Sequence edits at the interface between a nanobody and a FeoA-like protein

The target was the ferrous iron transporter FeoA-like domain-containing protein from Pleurocapsales.

Target sequence: MLVQTNIKELSMGSVATVVGFDKVYGGYIGKLLAKGLTPGTTFTVLNLTLPGSEIAIMLPEKIVKLSKPEVDALCIEEIKEEEV

Starting nanobody, numbered sequentially along the chain: DVQLVESGGGLVQPGGSLRLSCAASGRDASILPAGWFRQAPGKEREFVVAITRSGETYDAVSLEGRFTISRDNAKNTVYLQINSLRPEDTAVYYCASVILFYDSSTGQYVPKTYWGQGTLVTVSS

Predicted complex (target, then binder):
């Protein structure tokens, strides 16, 4: 099972779950944890077009901005959508 | 299953205001967290504004603060207030939420993503 979907490959409004971290970017893991991005956390992609390749996501309780290295450190699994 | 229903769209003049509503149809479904997105003809869907379960909000900077999300917990409804409407705001507006459901067969909460069918806002001079 490949779980290395990058957030920037998703659409605005997509929902994903944190499944882990890429150790190549290990210096950013602490920042991600402090922002609440623990394994099992569900989030929604809000804005993919911020300057500097920064993205905005929404956790259930807060809104978080991620820098490019933080995005690269984050391993996620997309939750498949049901459109109505 | 649960369905999100947007309402409140219509025809407005430039400079006007409009309030959209998004309600979950279904018992016990929480609409929070929630977000509003829009799609103009021939364009990709774009983010407008979001609200967390704790009430923190985030709006797209390009919209210059003209779009405000709010909630009514008693009605399980979120709103989008649109001010200073411009012709470029013409679009179908969608609300979206992730709703957690308890699955008694597994004993776990399962997230499901829901989108409404959209409500049209037309801004014309």
């Amino acid at each position: 099972m490949l779980v290395q979907t990058n957030i920037k490959e998703l659409s605005m409004g997509s929902v994903a779950t944190v499944v882990g971290f890429d150790k190549v970017y290990g210096g950013y893991i602490g920042k991600l944890l402090a922002k609440g991005l623990t394994p099992g956390t569900t989030f929604t992609v809000l804005n993919l077009t911020l300057p500097g390749s920064e993205i905005a996501i929404m956790l259930p309780e807060k809104i978080v901005k991620l820098s490019k290295p933080e995005v690269d450190a984050l391993c996620i699994e997309e939750i498949k959508e049901e459109e109505v | 299953d649960v369905q999100l229903v947007e309402s409140g769209g219509g025809l407005v003049q430039p400079g006007g205001s409009l309030r959209l509503s998004c309600a979950a149809s279904g018992r016990d479904a929480s609409i929070l967290p929630a977000g509003w997105f829009r799609q103009a003809p021939g364009k990709e869907r774009e983010f407008v504004v979001a609200i967390t379960r704790s009430g923190e909000t985030y709006d797209a900077v390009s919209l210059e603060g003209r779009f405000t999300i709010s909630r009514d917990n008693a009605k399980n409804t979120v709103y989008l207030q649109i001010n200073s409407l411009r012709p470029e705001d013409t679009a179908v507006y969608y609300c979206a939420s992730v709703i957690l459901f308890y699955d008694s067969s597994t004993g776990q909460y399962v997230p499901k993503t829901y989108w409404g069918q959209g409500t049209l806002v037309t801004v014309s001079s």

All structures were computed, and every binding outcome was inferred from them rather than measured.

The first variant, P33S+R53W+V98G+Q108E, left predicted binding about unchanged from the starting design, which remained the reference. In a shifted pose, Ser33 of the binder's CDR1 added hydrogen bonds to the target backbone from Leu59 to Lys62, which proline could not donate. However, Trp53 lost the arginine's salt bridge to target Glu61, and Gly98 gave up packing on target Val15. These changes may have offset one another.

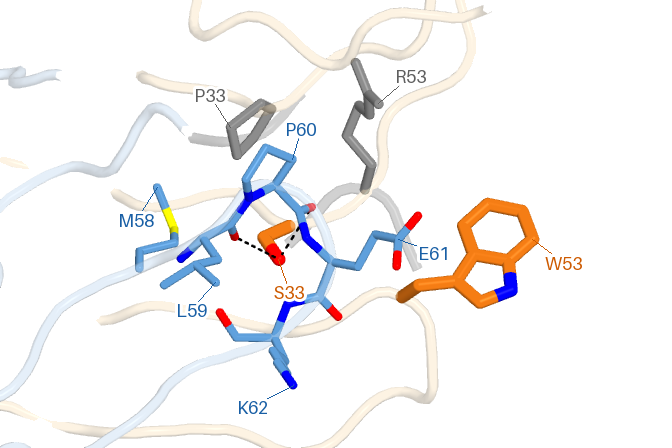
P33S and R53W near target Met58 to Lys62, with old side chains gray, new ones orange and target residues blue. These views use one predicted model apiece and draw its polar contacts as dashes; a bond that most other predictions lack is treated as absent in the text.

Predicted binding was reduced by E56Q+Y58Q+P111A+Y114H, and no reliable pose emerged. In the reference, the binder's Tyr58 in CDR2 lay against target Leu46, Ala56, Ile63 and Lys65, while its Glu56 hydrogen-bonded to the Ile63 backbone. Glutamine may have covered this largely nonpolar patch poorly.

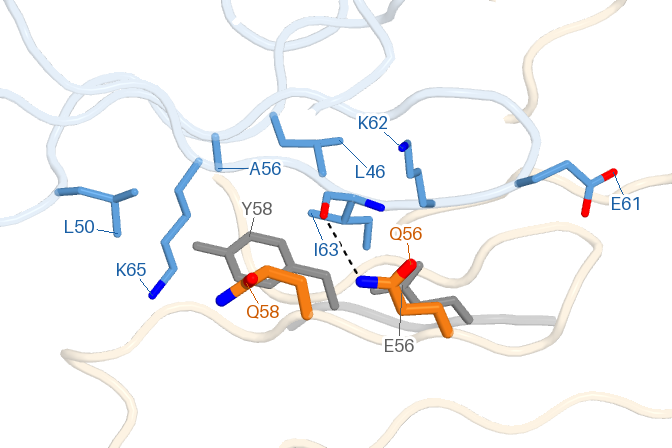
Y58Q and E56Q near target Leu46, Ala56, Ile63 and Lys65.

The CDR2 variant I51T+R53Y+S54H+Y58V was also expected to reduce affinity. Binder residues 53 and 54 lost their hold on target Pro60 and Glu61, and the smaller Val58 reached only Ile63 of the tyrosine's former partners. The pose shifted, and framework Arg45 lost its hydrogen bond to the backbone of target Met12.

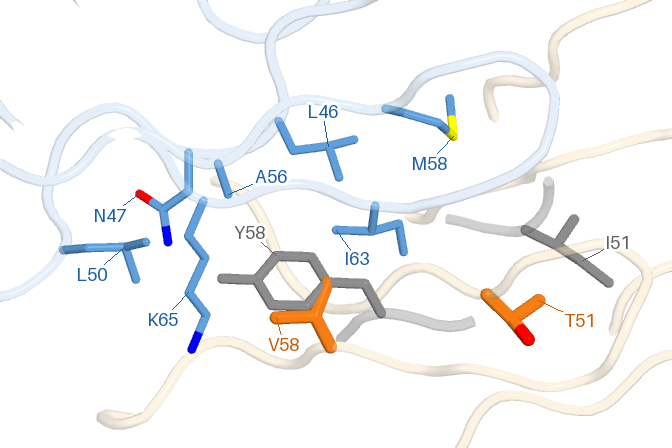
Y58V and I51T near target Leu46, Ala56, Ile63 and Lys65.

With A50I+I51Q+T52V+S54P, predicted binding fell sharply and the binder could not be placed with confidence. Its Ala50 had rested on target Leu46 and Met58, and its Thr52 on Met58 and Glu61 to Ile63. Isoleucine may have crowded this area, while proline at 54 removed the serine that had hydrogen-bonded to the target's Glu61 backbone.

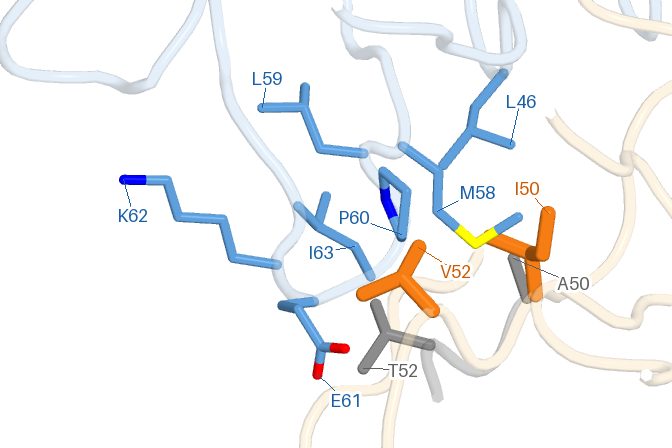
T52V and A50I, overlaid on the reference pose, near target Leu46, Met58 and Ile63.

E56N+T57S was expected to reduce affinity. The binder's shorter Asn56 only grazed target Glu61, losing the glutamate's packing and backbone hydrogen bond at Ile63. Binder Ala50 and Thr52 also left target Met58, suggesting a broader loosening of CDR2.

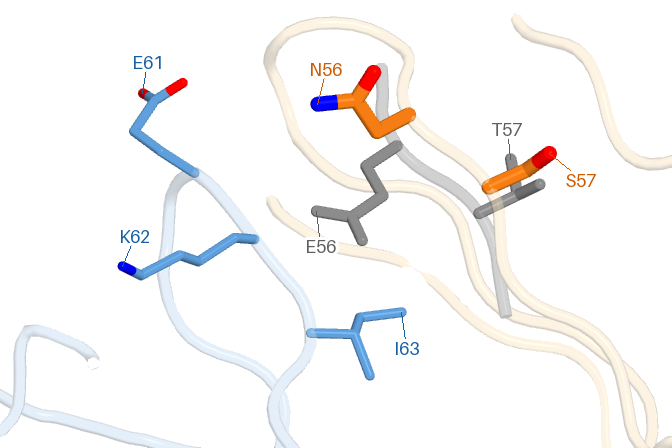
E56N and T57S near target Glu61, Lys62 and Ile63.

Predicted binding was essentially unchanged by T57I+Y58F. The binder's Phe58 stayed on target Ala56 and Lys65, exchanging Leu46 and Ile63 for Leu50, while Ile57 made no stable contact. The ring therefore appeared to matter more than the tyrosine hydroxyl.

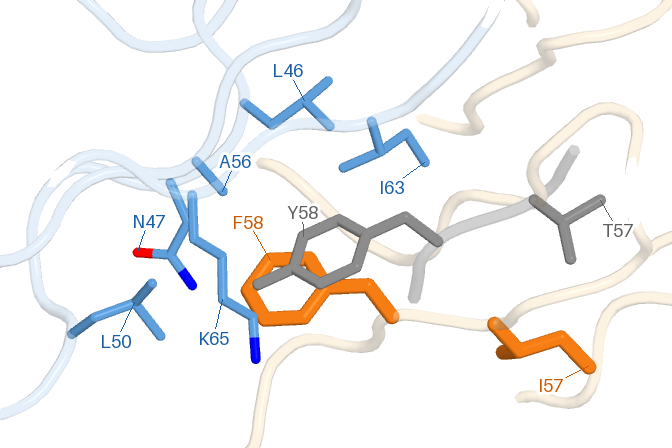
Y58F and T57I near target Leu46, Leu50, Ala56, Ile63 and Lys65.

R53F+S54R+E56R+T113I was expected to reduce affinity greatly, and its pose was uncertain. It replaced three CDR2 residues that had formed polar bonds with target Pro60, Glu61 and Ile63, and introduced two arginines near target Lys62 and Lys65, where repulsion was possible. The effect of Ile113 in CDR3, at a position that had touched target Val15, could not be separated.

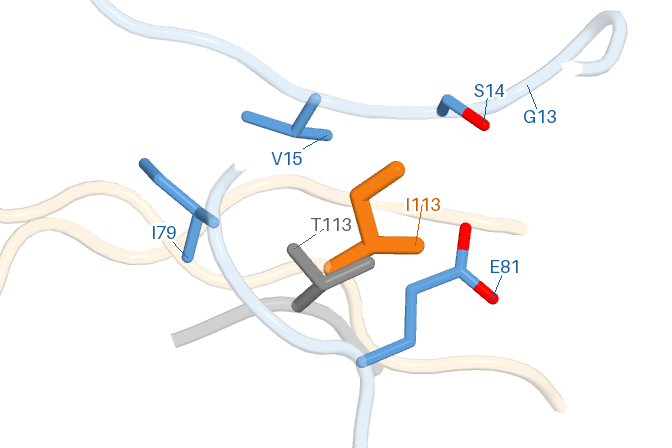
T113I, overlaid on the reference pose, near target Val15, Ile79 and Glu81.

A50N+Y58W likewise brought a large reduction in predicted binding, with no dependable model of the complex. Both binder positions had contacted target Leu46. Asparagine may have been too large or polar for that surface, or tryptophan too bulky for the tyrosine's site.

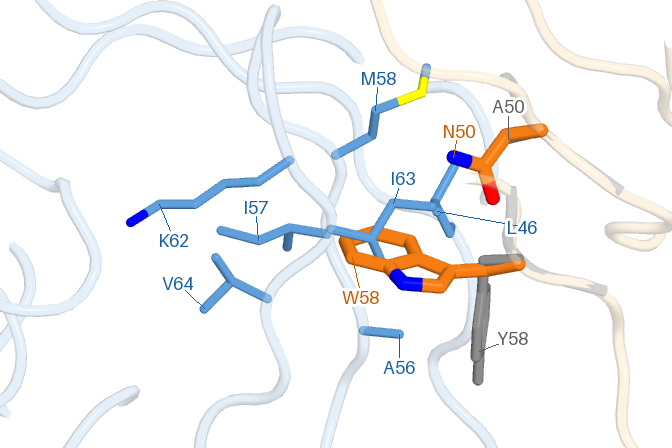
Y58W and A50N, overlaid on the reference pose, near target Leu46, Ala56, Met58 and Ile63.

For T52D+T113R, predicted binding stayed about level. The binder's Asp52 gained hydrogen bonds to the backbone of target Lys62 and Ile63, and Arg113 added one to Gly13 while still touching Val15. Binder Ser54 and Glu56 lost their own bonds to the target backbone, so polar contacts seemed mainly to have been redistributed.

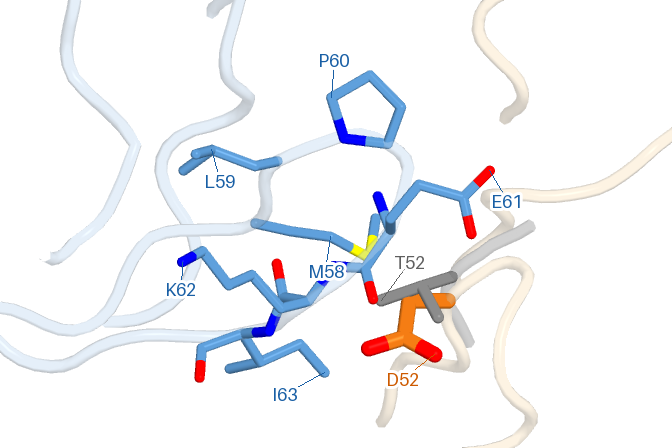
T52D near target Met58, Glu61, Lys62 and Ile63.

P33S+V98H was expected to enhance affinity greatly and became the reference. In CDR3, Val98 had touched only target Val15, whereas His98 packed against Thr42, Phe43, Met58, Leu59 and Pro60 and hydrogen-bonded to Thr44 and the Met58 backbone. An imidazole, flat yet polar, suited this mixed surface. Binder Ser33 bonded to the backbone of target Leu59 and Pro60, and binder Leu32 and Pro111 now met Pro60. Ser33 had formed similar bonds in the first variant without a net gain, which pointed toward His98, although neither edit was tried alone.

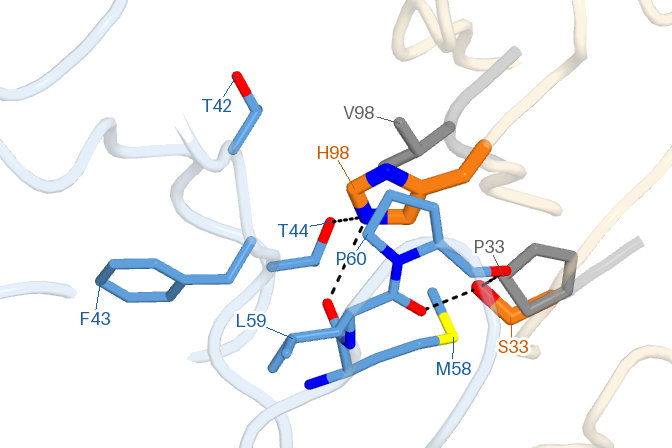
V98H and P33S near target Thr42 to Thr44 and Met58 to Pro60, with the old binder overlaid on the new pose.

Predicted binding was improved by A96S+T113V, and both edits were carried forward. Binder residue 96 still only brushed target Met58, and residue 113 still rested on Val15, perhaps a better partner for valine than for threonine. Binder Phe47 and Tyr58 picked up contacts with target Met12 and Leu46, respectively, but the contacts did not clearly explain the gain.

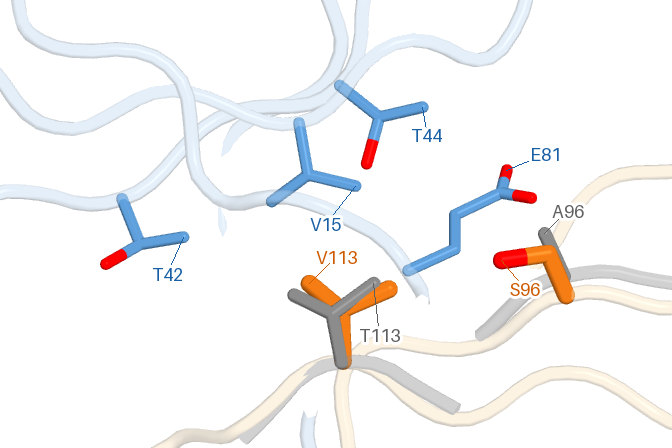
T113V and A96S near target Val15, Thr42 and Thr44.

D28N+L32W left predicted binding much the same, and the reference was kept. In CDR1, Trp32 extended the leucine's packing from target Pro60 to Glu61, while residue 28 stayed out of steady contact. Loss of the salt bridge between binder Arg53 and target Glu61 may have cancelled any benefit.

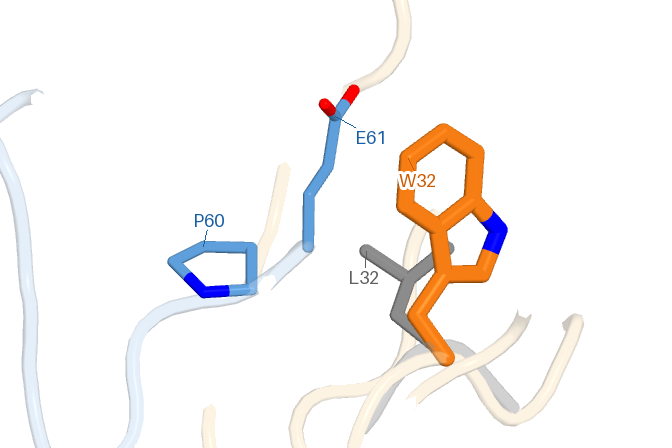
L32W near target Pro60 and Glu61.

L32K+A50M was expected to reduce affinity. The binder's Lys32 traded packing on target Pro60 for a salt bridge with Glu61, and its Met50 touched target Met58 and Ile63 instead of Leu46. Framework Phe37 also left Leu46. The new ion pair apparently did not repay the lost nonpolar contacts.

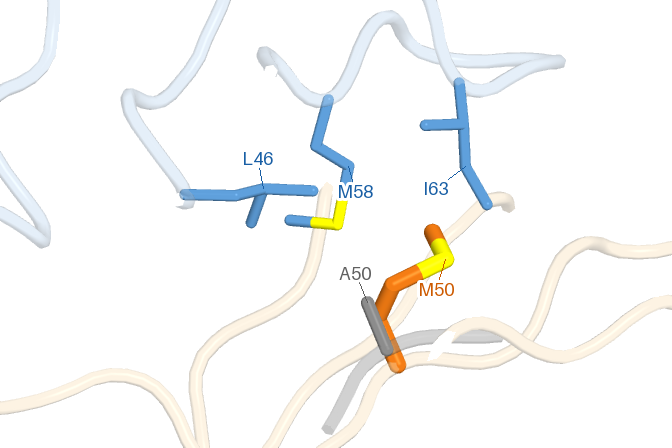
A50M near target Leu46, Met58 and Ile63.

Predicted binding was also reduced with L32V+R53E. The binder's Val32 packed against target Pro60 and Glu61, but Glu53 scarcely reached Glu61, the arginine's salt-bridge partner. Placing like charges together was a plausible cause.

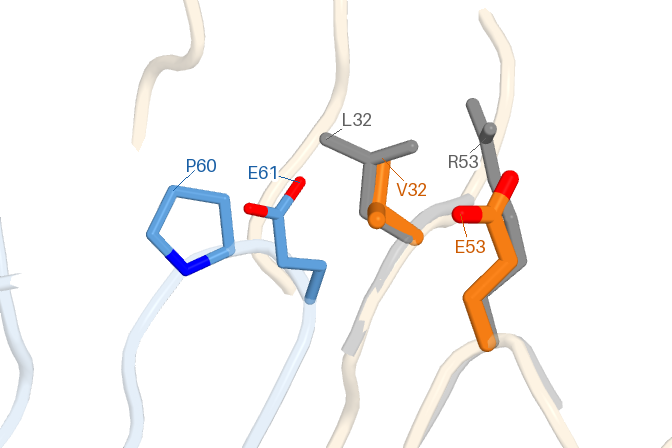
L32V and R53E near target Pro60 and Glu61.

D28N+L32W+T52S+P111T improved predicted binding and became the reference. Binder Trp32 again covered target Pro60 and Glu61, and Thr111 kept the proline's contact with Pro60. The smaller Ser52 only skimmed target Glu61 to Ile63, but binder Arg53 held its salt bridge and gained a backbone hydrogen bond with Glu61, and Ala50 reached Ile63. Since D28N+L32W had been neutral, the gain appeared to require T52S, P111T or both, possibly by letting CDR2 settle differently.

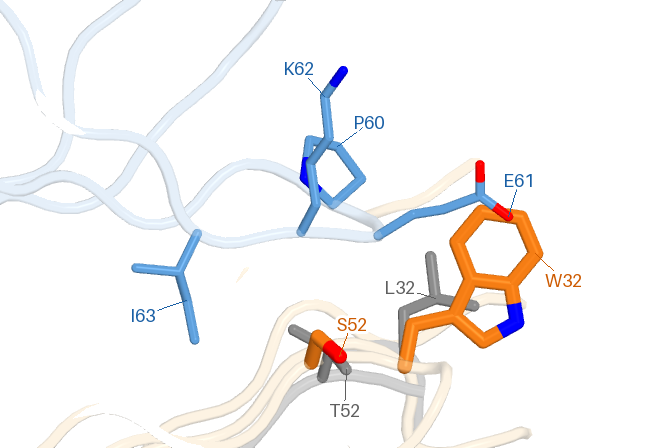
T52S and L32W near target Pro60 to Ile63.

A34G+R53G+S54E+V113M was expected to reduce affinity severely. Binder Gly53 and Glu54 made backbone hydrogen bonds with target Pro60 and Glu61, and Met113 extended from target Val15 to Thr44. However, the salt bridge to Glu61 disappeared, as did the bonds from binder Ser33 to the Leu59 and Pro60 backbone. These losses probably outweighed the additions.

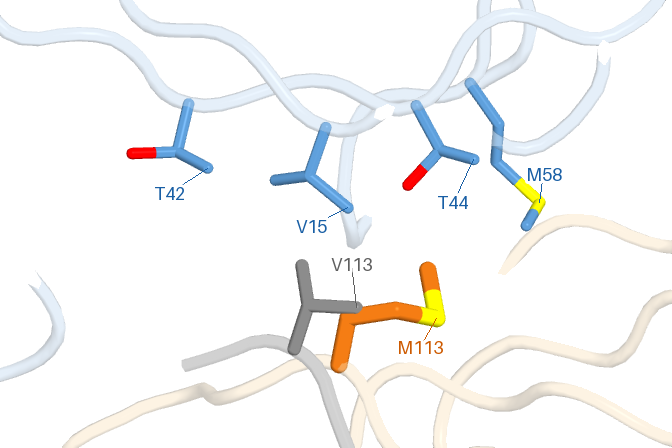
V113M near target Val15, Thr42, Thr44 and Met58.

Predicted binding dropped steeply with A50W+S52M, which gave no trustworthy pose. The binder's Ala50 had sat against target Leu46 and Ile63, with Ser52 just touching Glu61 to Ile63. There was probably too little room for two much larger side chains.

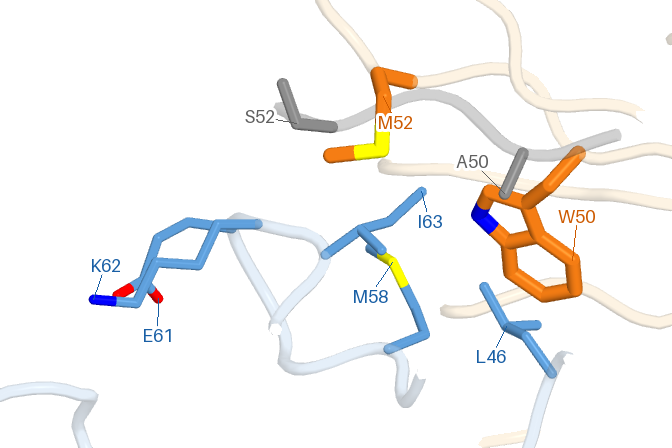
S52M and A50W, overlaid on the reference pose, near target Leu46, Met58 and Glu61 to Ile63.

I51L+S96D reduced predicted binding. Binder residue 51 remained marginal, while Asp96, unlike the serine, packed against and hydrogen-bonded to target Thr44. Binder His98 lost target Thr42, and Ala50 lost Ile63. The aspartate may have disturbed the neighbouring histidine or been costly to bury.

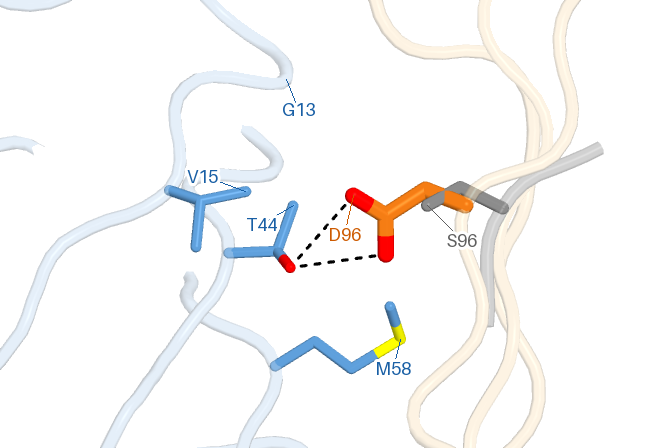
S96D near target Val15, Thr44 and Met58.

S33Y+I51H+R53N+Y58G was expected to reduce affinity greatly, and the complex could not be modelled with confidence. It replaced the binder serine bonded to target Leu59 and Pro60, the arginine paired with Glu61 and the ring lying on Ala56, Ile63 and Lys65. Any of these losses could have contributed.

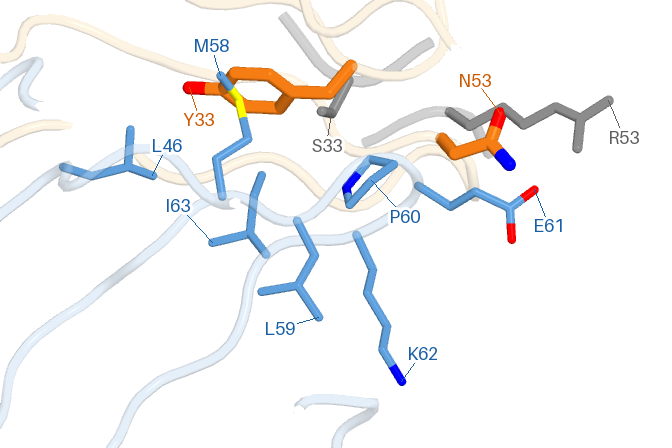
S33Y and R53N, overlaid on the reference pose, near target Met58 to Ile63.

The best design carried D28N+L32W+P33S+T52S+A96S+V98H+P111T+T113V. Its modelled interface was confident, and its predicted binding was greatly improved over the start.

Final sequence: DVQLVESGGGLVQPGGSLRLSCAASGRNASIWSAGWFRQAPGKEREFVVAISRSGETYDAVSLEGRFTISRDNAKNTVYLQINSLRPEDTAVYYCSSHILFYDSSTGQYVTKVYWGQGTLVTVSS

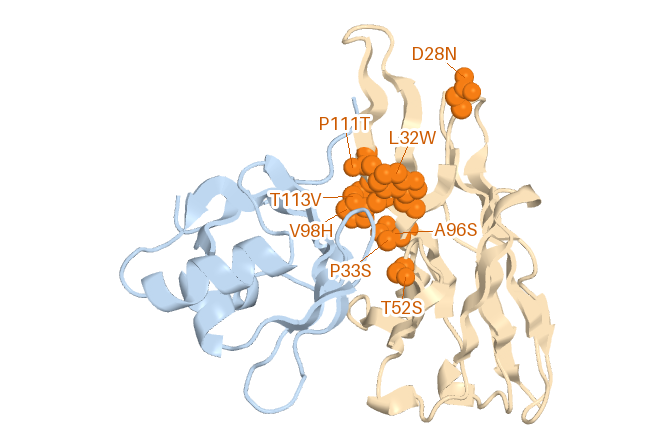
The final complex, with the target pale blue, the binder pale orange and side chains that differ from the start as orange spheres.

Overall, the predictions favored a binder that gripped the target from Met58 to Glu61 and covered the adjoining strands. Central to this were histidine at binder position 98, packing and hydrogen-bonding around target Thr44 and Met58, and serine at 33, bonding to the Leu59 and Pro60 backbone. Tryptophan at 32 and threonine at 111 flanked target Pro60, and arginine at 53 complemented Glu61, although one variant lacking that arginine broke even. Tyrosine or phenylalanine suited binder position 58, over target Ala56 and Lys65, as did small residues at 50 and 52 and valine at 113 against target Val15. The unedited framework residues Phe37, Arg45, Phe47 and Trp115 together covered target Met12, Gly13, Leu46 and Glu81.

The predictions disfavored anything larger than alanine at binder position 50, nonaromatic residues at 58, acidic residues at 53 or 96, and extensive rewriting of CDR2. Because edits were always combined, these preferences remained inferences, and an added salt bridge or hydrogen bond did not ensure better predicted binding when established contacts were lost.